Q: The target is a YraN family protein from Sneathiella, possibly a single domain of it: MTADQLESKRLHFKKGQRAETVAAFYLRLKGYRIVARQLKTPQGEIDIIAKKGQTLIAVEVKFRPSLEEGLLAVSQLQQQRISRALCNLTAKKSQYSQMDLRHDVIVVRNFKSRPIHVKNAW

The starting binder is a nanobody: QVQLVESGGGSVQAGGSLRLSCAASGYTSSLNILGWFRQAPGKEREGVAALSKLLGTTYYADSVKGRFTVSLDNAKNTVYLQMNSLKPEDTALYYCAADPDVSLQMLRPNVYDYWGQGTQVTVSA

A model of the two together, with the target as the first chain:
Amino acid sequence: MTADQLESKRLHFKKGQRAETVAAFYLRLKGYRIVARQLKTPQGEIDIIAKKGQTLIAVEVKFRPSLEEGLLAVSQLQQQRISRALCNLTAKKSQYSQMDLRHDVIVVRNFKSRPIHVKNAW
Amino acid sequence: QVQLVESGGGSVQAGGSLRLSCAASGYTSSLNILGWFRQAPGKEREGVAALSKLLGTTYYADSVKGRFTVSLDNAKNTVYLQMNSLKPEDTALYYCAADPDVSLQMLRPNVYDYWGQGTQVTVSA
């Protein structure tokens, strides 16, 4: 990996962290309570876990120029890992065991436009 | 901040037609997906029909395809469900639902933040 390639990856990582913070703020504005961020489990990592009413959501945050590119950036394997991680969380914490589960994507296209929230993305 | 009110329910004999209306008021300019759901006694609420303004698509449950049509009058902030060739199995409390976000699965109830109170449809044999 060249030095230019390494710097490019560092910039994408920083934008990804900023995008996640924007997404979390956007969710709070919509009435969600953030349960966890960057939750790491043996099954996988979940960017944001939030709840509203009887619904518990796992949110994958993508920083991409368009909705379509954001959705395409979530592989089937990553979807399966996130789903297993969310299910395992509900098995471990009784306060979540009866909640309705949902898997969402938030696409942050830039830091000036409103994020696009895709409910039940898988 | 968004209120949904259904109307047009009633009793009809099998083979008949009804048109349900759902008037939206409040902060309606942000709404994107609009759907119709139904719940029969002792059963879970199920998606019937939905449309997305952003995606320009409509979606129907298999049980109603070809018989029901969802449509939107943006000027009146009103979504309609035209129900033709009604069957006794269509008897249920029908709900209007709306949400400002996008969904790839618009017939799932947990997508929608805003709900109406429901209008009863009864189809007799």
């Amino acid at each position: 990996m060249t030095a230019d390639q390494l710097e490019s990856k560092r910039l994408h990582f920083k934008k990804g962290q900023r995008a996640e913070t924007v997404a979390a703020f956007y969710l709070r504005l919509k009435g969600y309570r953030i349960v966890a961020r960057q939750l790491k489990t043996p099954q996988g990592e979940i960017d944001i876990i939030a709840k509203k009413g009887q619904t518990l959501i796992a949110v994958e945050v993508k920083f991409r120029p368009s909705l379509e590119e954001g959705l395409l950036a979530v592989s089937q394997l990553q979807q399966q890992r996130i789903s297993r991680a969310l299910c395992n969380l509900t098995a471990k914490k009784s306060q979540y065991s009866q909640m309705d589960l949902r898997h969402d994507v938030i696409v942050v296209r830039n830091f000036k436009s409103r994020p696009i929230h895709v409910k039940n993305a898988w | 901040q968004v209120q949904l009110v259904e109307s047009g329910g009633g009793s009809v004999q099998a083979g008949g037609s009804l048109r349900l209306s759902c008037a939206a008021s409040g902060y309606t300019s942000s709404l994107n997906i609009l759907g119709w759901f139904r719940q029969a006694p002792g059963k879970e609420r199920e998606g019937v029909a939905a449309l997305s303004k952003l995606l320009g698509t409509t979606y129907y449950a298999d049980s109603v395809k070809g018989r029901f049509t969802v449509s939107l009058d943006n000027a009146k902030n009103t979504v309609y469900l035209q129900m033709n060739s009604l069957k006794p199995e269509d008897t249920a409390l029908y709900y209007c639902a709306a949400d400002p976000d996008v969904s790839l699965q618009m017939l799932r109830p947990n997508v929608y933040d805003y709900w109406g109170q429901g209008t009863q449809v009864t189809v007799s044999a």

Where do they meet?

A: Every structure and outcome here is predicted by a model, not measured. Numbering runs sequentially along each chain, without an antibody scheme.

The binder's CDR3 lies along the target's end, from strand residues His117 and Val118 to the loop spanning Lys119 to Trp122. Binder Asp99, Asp101 and Asp113 form salt bridges with target Lys119, with Asp101 also reaching Lys30 and Asp113 reaching Lys52. Each trial alters the baseline, the best design so far.

Q: What does p.Arg108Ser do in CDR3?

A: It scores below the starting design. Both side chains only graze target Asn120, so direct contacts explain little. Nearby, binder Gln105 loses its hydrogen bond to the target's Trp122 backbone and Asn110 leaves target Asp100, suggesting an indirect effect on the loop.

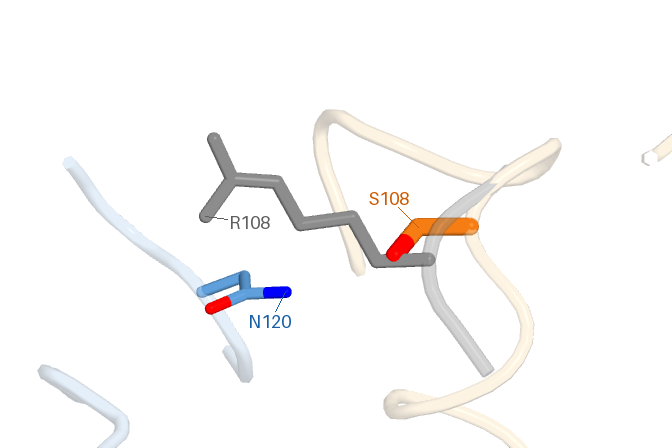
Binder p.Arg108Ser beside target Asn120, with the old side chain gray, the new one orange and target residues blue. The close-ups each come from a single predicted structure, whose polar contacts are dashed; a bond that most other predictions lack is treated as absent in the text.

Q: And p.Asn110Leu, further along CDR3?

A: This is predicted to be harmful. Leucine keeps the backbone hydrogen bond with target Arg102 and still touches Asp100, but cannot reproduce asparagine's side-chain hydrogen bonds to Asp100 and Asn120. Binder Leu104 also leaves target Ala121. This polar patch may suit a hydrocarbon poorly.

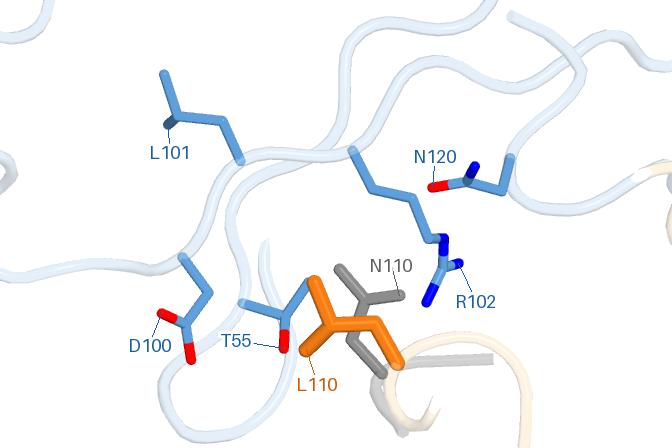
Binder p.Asn110Leu with target Asp100, Arg102 and Asn120.

Q: What about p.Asp101Val with p.Gln105Met?

A: The pair scores far below the baseline, with no reliable binding arrangement. Valine cannot make aspartate's salt bridges to target Lys30 and Lys119, and methionine lacks the amide with which glutamine bonds to the Asn120 and Trp122 backbone. Either loss could matter.

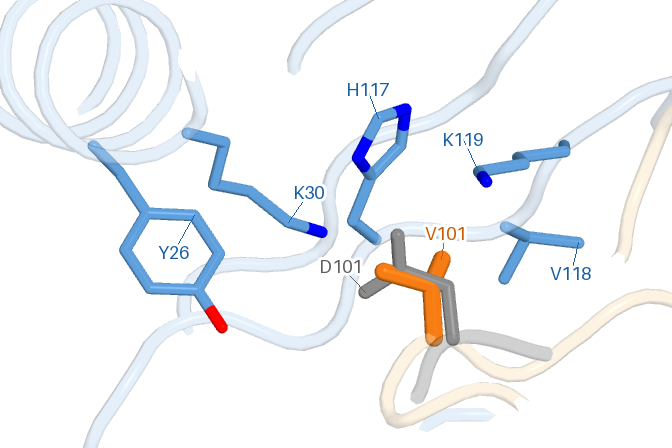
Binder p.Asp101Val with target Lys30, His117 and Lys119.

Q: How do p.Leu54Arg and p.Thr57Ile in CDR2 fare alongside p.Asn110Thr?

A: They are predicted to destabilize the complex greatly, leaving the binder's placement uncertain. Neither CDR2 position has a steady target contact in the baseline. Shorter threonine might miss Asn110's partners, target Asp100 and Asn120, but the substitutions cannot be judged separately.

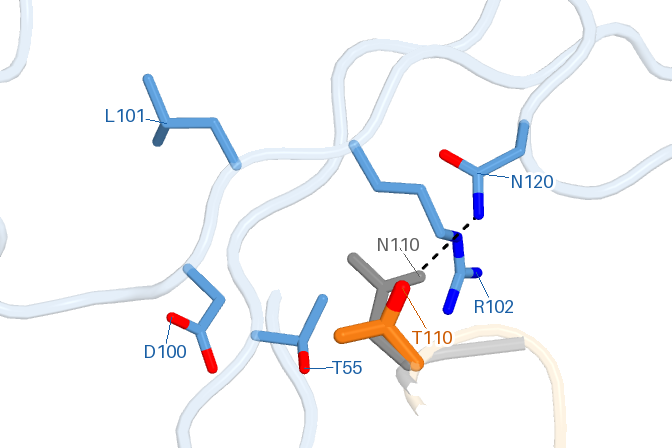
Binder p.Asn110Thr with target Asp100, Arg102 and Asn120.

Q: What happens with p.Asp99Arg in CDR3?

A: It is predicted to be very harmful, and no dependable complex emerges. Aspartate pairs with target Lys119, whereas arginine brings a larger, positive group toward that lysine. Repulsion replacing attraction is a likely cause.

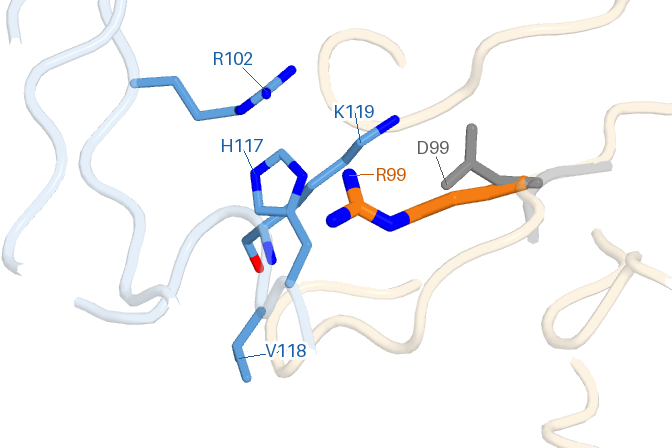
Binder p.Asp99Arg, laid onto the earlier design's pose, with target Arg102, His117 and Lys119.

Q: And p.Ser103Tyr, in the middle of CDR3?

A: It scores far below the baseline, and the model cannot place the binder convincingly. Serine hydrogen-bonds to the backbone of target Lys119. So close to the target's main chain, an aromatic ring probably lacks room.

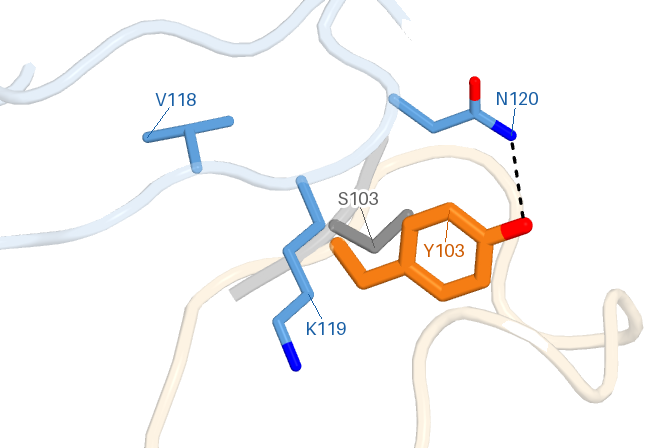
Binder p.Ser103Tyr with target Val118, Lys119 and Asn120.

Q: What about p.Ser103Ala at the same position?

A: This is predicted to stabilize the complex and becomes the baseline. Alanine gives up the hydroxyl bond and rests against target Lys119. Binder Leu104 gains contact with Val118 and a main-chain hydrogen bond with Lys119, while Gln105 rearranges its bonding to Asn120 and Asn110 loses its own. A small methyl group seems to let the backbones fit more closely.

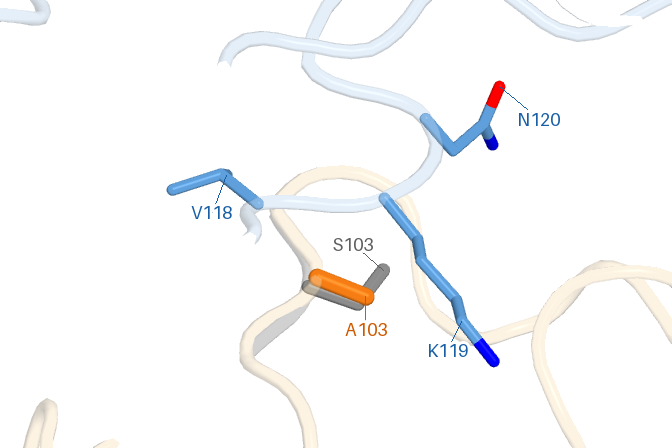
Binder p.Ser103Ala with target Val118, Lys119 and Asn120.

Q: What follows from p.Asp101Tyr with p.Asp113Gly, both in CDR3?

A: Together they are predicted to be very harmful, and the binding mode becomes unresolved. They remove carboxylates that pair with target Lys30, Lys52 and Lys119. Lost charge pairing is plausible, though tyrosine's bulk or glycine's flexibility could contribute.

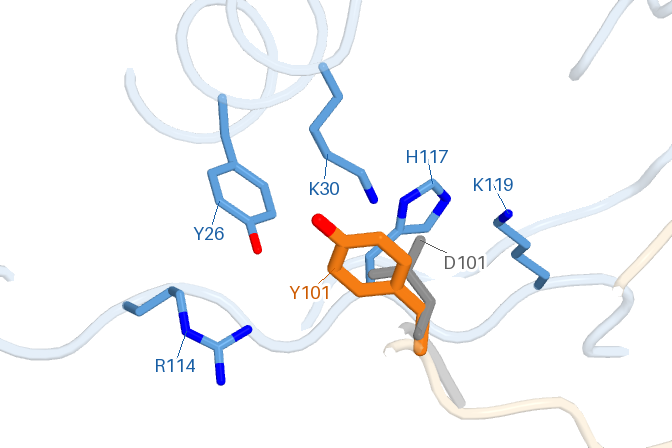
Binder p.Asp101Tyr with target Lys30, His117 and Lys119.

Q: How about p.Ile33Leu in CDR1, p.Leu54Arg in CDR2 and p.Leu104Ile in CDR3?

A: The combination scores above the baseline and is carried forward. Position 33 makes no steady target contact either way. Position 54 goes from brushing target Leu67 to sitting near Arg109, a like charge. Ile104 retains contact with target Val118 and Ala121 and the main-chain bond with Lys119, but loses Leu71. These contacts don't explain the gain.

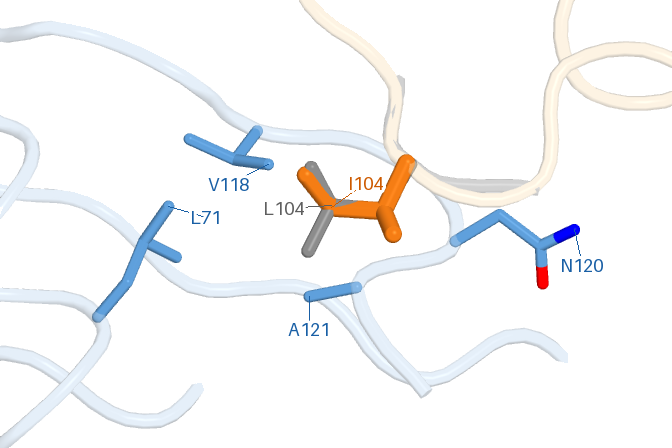
Binder p.Leu104Ile with target Leu71, Val118 and Ala121.

Q: What does p.Ala103Met do?

A: The variant scores far below the baseline and has no trustworthy docked structure. Alanine fits against target Lys119, and methionine is much longer. With the tyrosine result, this suggests a size limit that even a flexible side chain cannot evade.

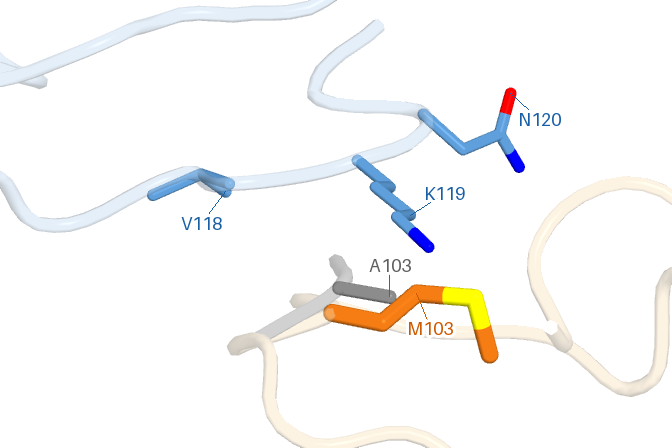
Binder p.Ala103Met with target Val118, Lys119 and Asn120.

Q: And its neighbor, p.Val102Pro?

A: Proline is predicted to be helpful and joins the baseline. Lacking a backbone NH, it loses valine's hydrogen bond with target His117, but lies against His117 and Val118 and keeps the main-chain bond with Lys119. Binder Arg54 also settles against target Leu67 and Ile116. The ring may hold CDR3 in a suitable shape.

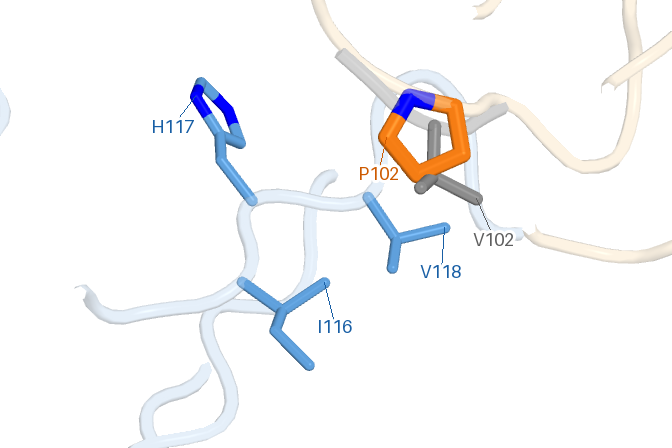
Binder p.Val102Pro with target Ile116, His117 and Val118.

Q: What about p.Arg54Tyr, p.Asp99Met and p.Ile104Ala together?

A: They are predicted to destabilize the complex severely, and no credible arrangement remains. Methionine cannot form the salt bridge to target Lys119, alanine offers less surface to Val118 and Ala121, and tyrosine replaces the arginine lying against Leu67 and Ile116. Their shares of the loss are unknown.

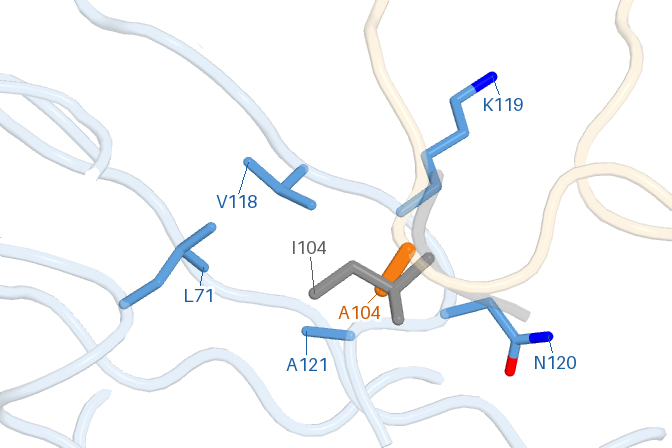
Binder p.Ile104Ala with target Leu71, Val118 and Ala121.

Q: How does p.Gln105Arg fare with p.Arg108Tyr?

A: This pair scores above the baseline and replaces it. Arg105 preserves glutamine's contacts with target Asn120 and Trp122 and adds a hydrogen bond to the Trp122 backbone. Tyr108, like the arginine before it, only skims Asn120, and binder Asn110 lets go of target Asp100. The new bond may help, but neither substitution is tested alone.

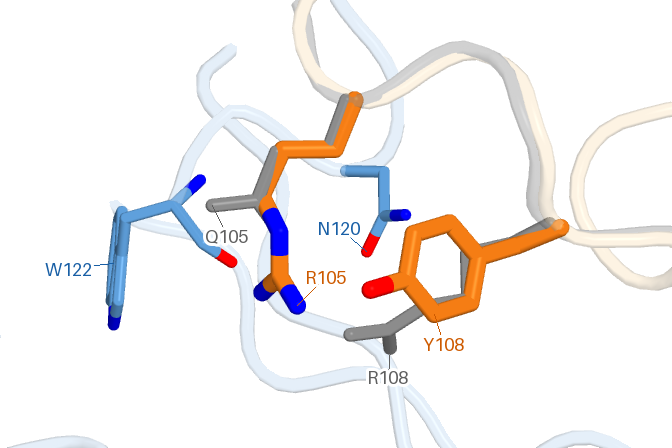
Binder p.Gln105Arg and p.Arg108Tyr with target Asn120 and Trp122.

Q: And p.Asp101Thr with p.Arg105Tyr?

A: These are predicted to be very harmful. Thr101 hydrogen-bonds to target Lys30 and touches His117, Val118 and Lys119, but the salt bridges are gone. Tyr105 still lies against target Trp122, yet loses the bond to its backbone and the main-chain pairing with Asn120. Surface contact apparently does not compensate for these polar losses.

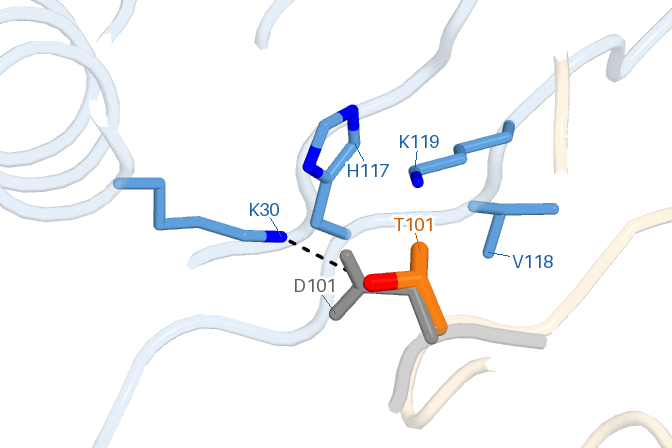
Binder p.Asp101Thr with target Lys30, His117 and Lys119.

Q: What comes of p.Ile104Leu with p.Asn110Ser?

A: The result scores below the baseline. Leucine matches isoleucine's contacts, which by now include target Leu71 again beside Val118 and Ala121. Serine keeps the backbone bond with target Arg102 but loses asparagine's current contact with Thr55. That loss, or a subtler difference in fit at 104, could be responsible.

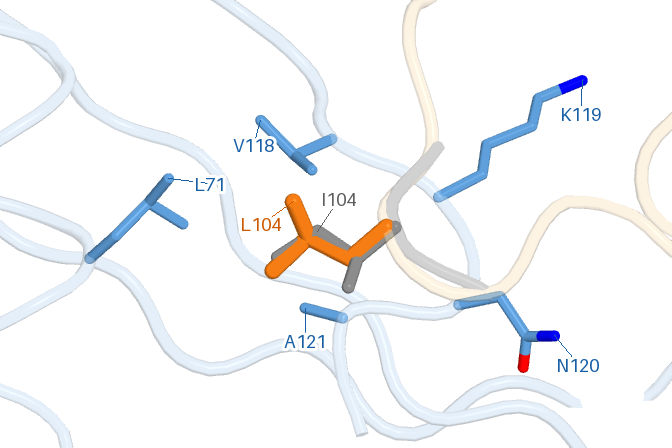
Binder p.Ile104Leu with target Leu71, Val118 and Ala121.

Q: What about p.Asp99Leu with p.Arg105Asn?

A: A large destabilization is predicted, with the binder's position left in doubt. Leucine cannot pair with the charge of target Lys119, and asparagine may be too short to reach the Trp122 backbone as arginine does. The first loss echoes the other trials at position 99, though it is not isolated here.

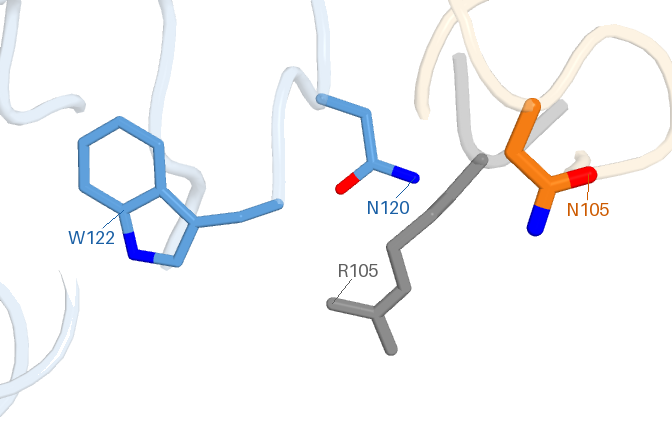
Binder p.Arg105Asn with target Asn120 and Trp122.

Q: And p.Arg54Lys, p.Asp101Ile and p.Arg105Lys?

A: This set scores below the baseline. Lys105 reproduces arginine's contacts. Lys54 keeps target Ile116 but leaves Leu67 and the vicinity of Arg109. Ile101 touches target His117 and Lys119 without aspartate's salt bridges, and binder Asp113 loses its bridge to Lys119. Weaker charge pairing may explain the decline, although the complex still forms in the model.

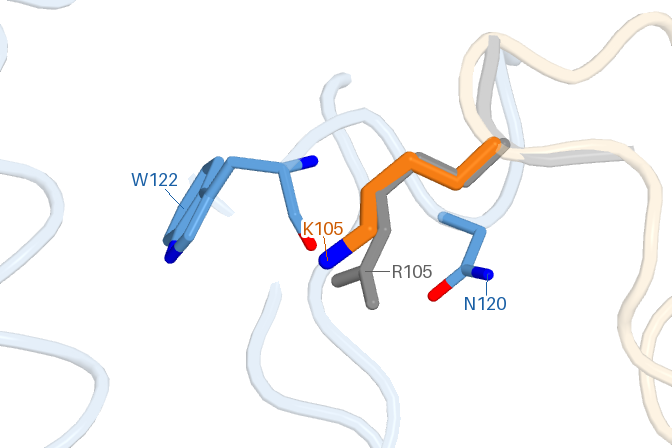
Binder p.Arg105Lys with target Asn120 and Trp122.

Q: Which design is best overall?

A: It carries p.Ile33Leu, p.Leu54Arg, p.Val102Pro, p.Ser103Ala, p.Leu104Ile, p.Gln105Arg and p.Arg108Tyr, and scores far above the start, with a confidently predicted interface: QVQLVESGGGSVQAGGSLRLSCAASGYTSSLNLLGWFRQAPGKEREGVAALSKRLGTTYYADSVKGRFTVSLDNAKNTVYLQMNSLKPEDTALYYCAADPDPAIRMLYPNVYDYWGQGTQVTVSA

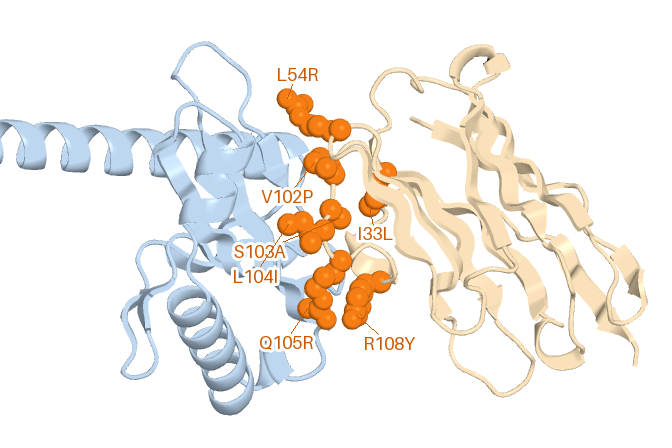
The final complex, with the target pale blue, the binder pale orange and side chains that differ from the start as orange spheres.

Q: What does this target want from a binder?

A: The predictions favor a CDR3 whose backbone bonds to target Lys119 and Asn120, with aspartates at binder positions 99, 101 and 113 meeting Lys119, Lys30 and Lys52. They favor proline at 102 against target His117 and Val118, and a small residue, preferably alanine, at 103. Those preferences, and aspartate at 99, rest on single substitutions.

Support is less direct for isoleucine at 104 against target Leu71, Val118 and Ala121, a long hydrogen-bond donor at 105 reaching the Trp122 backbone, and Arg54 lying against Leu67 and Ile116. Asparagine at 110 is favored over every replacement tried, though only leucine is tested alone. The predictions argue against bulk at 103, a positive charge at 99, serine at 108 and removing the acidic side chains that face the target's lysines.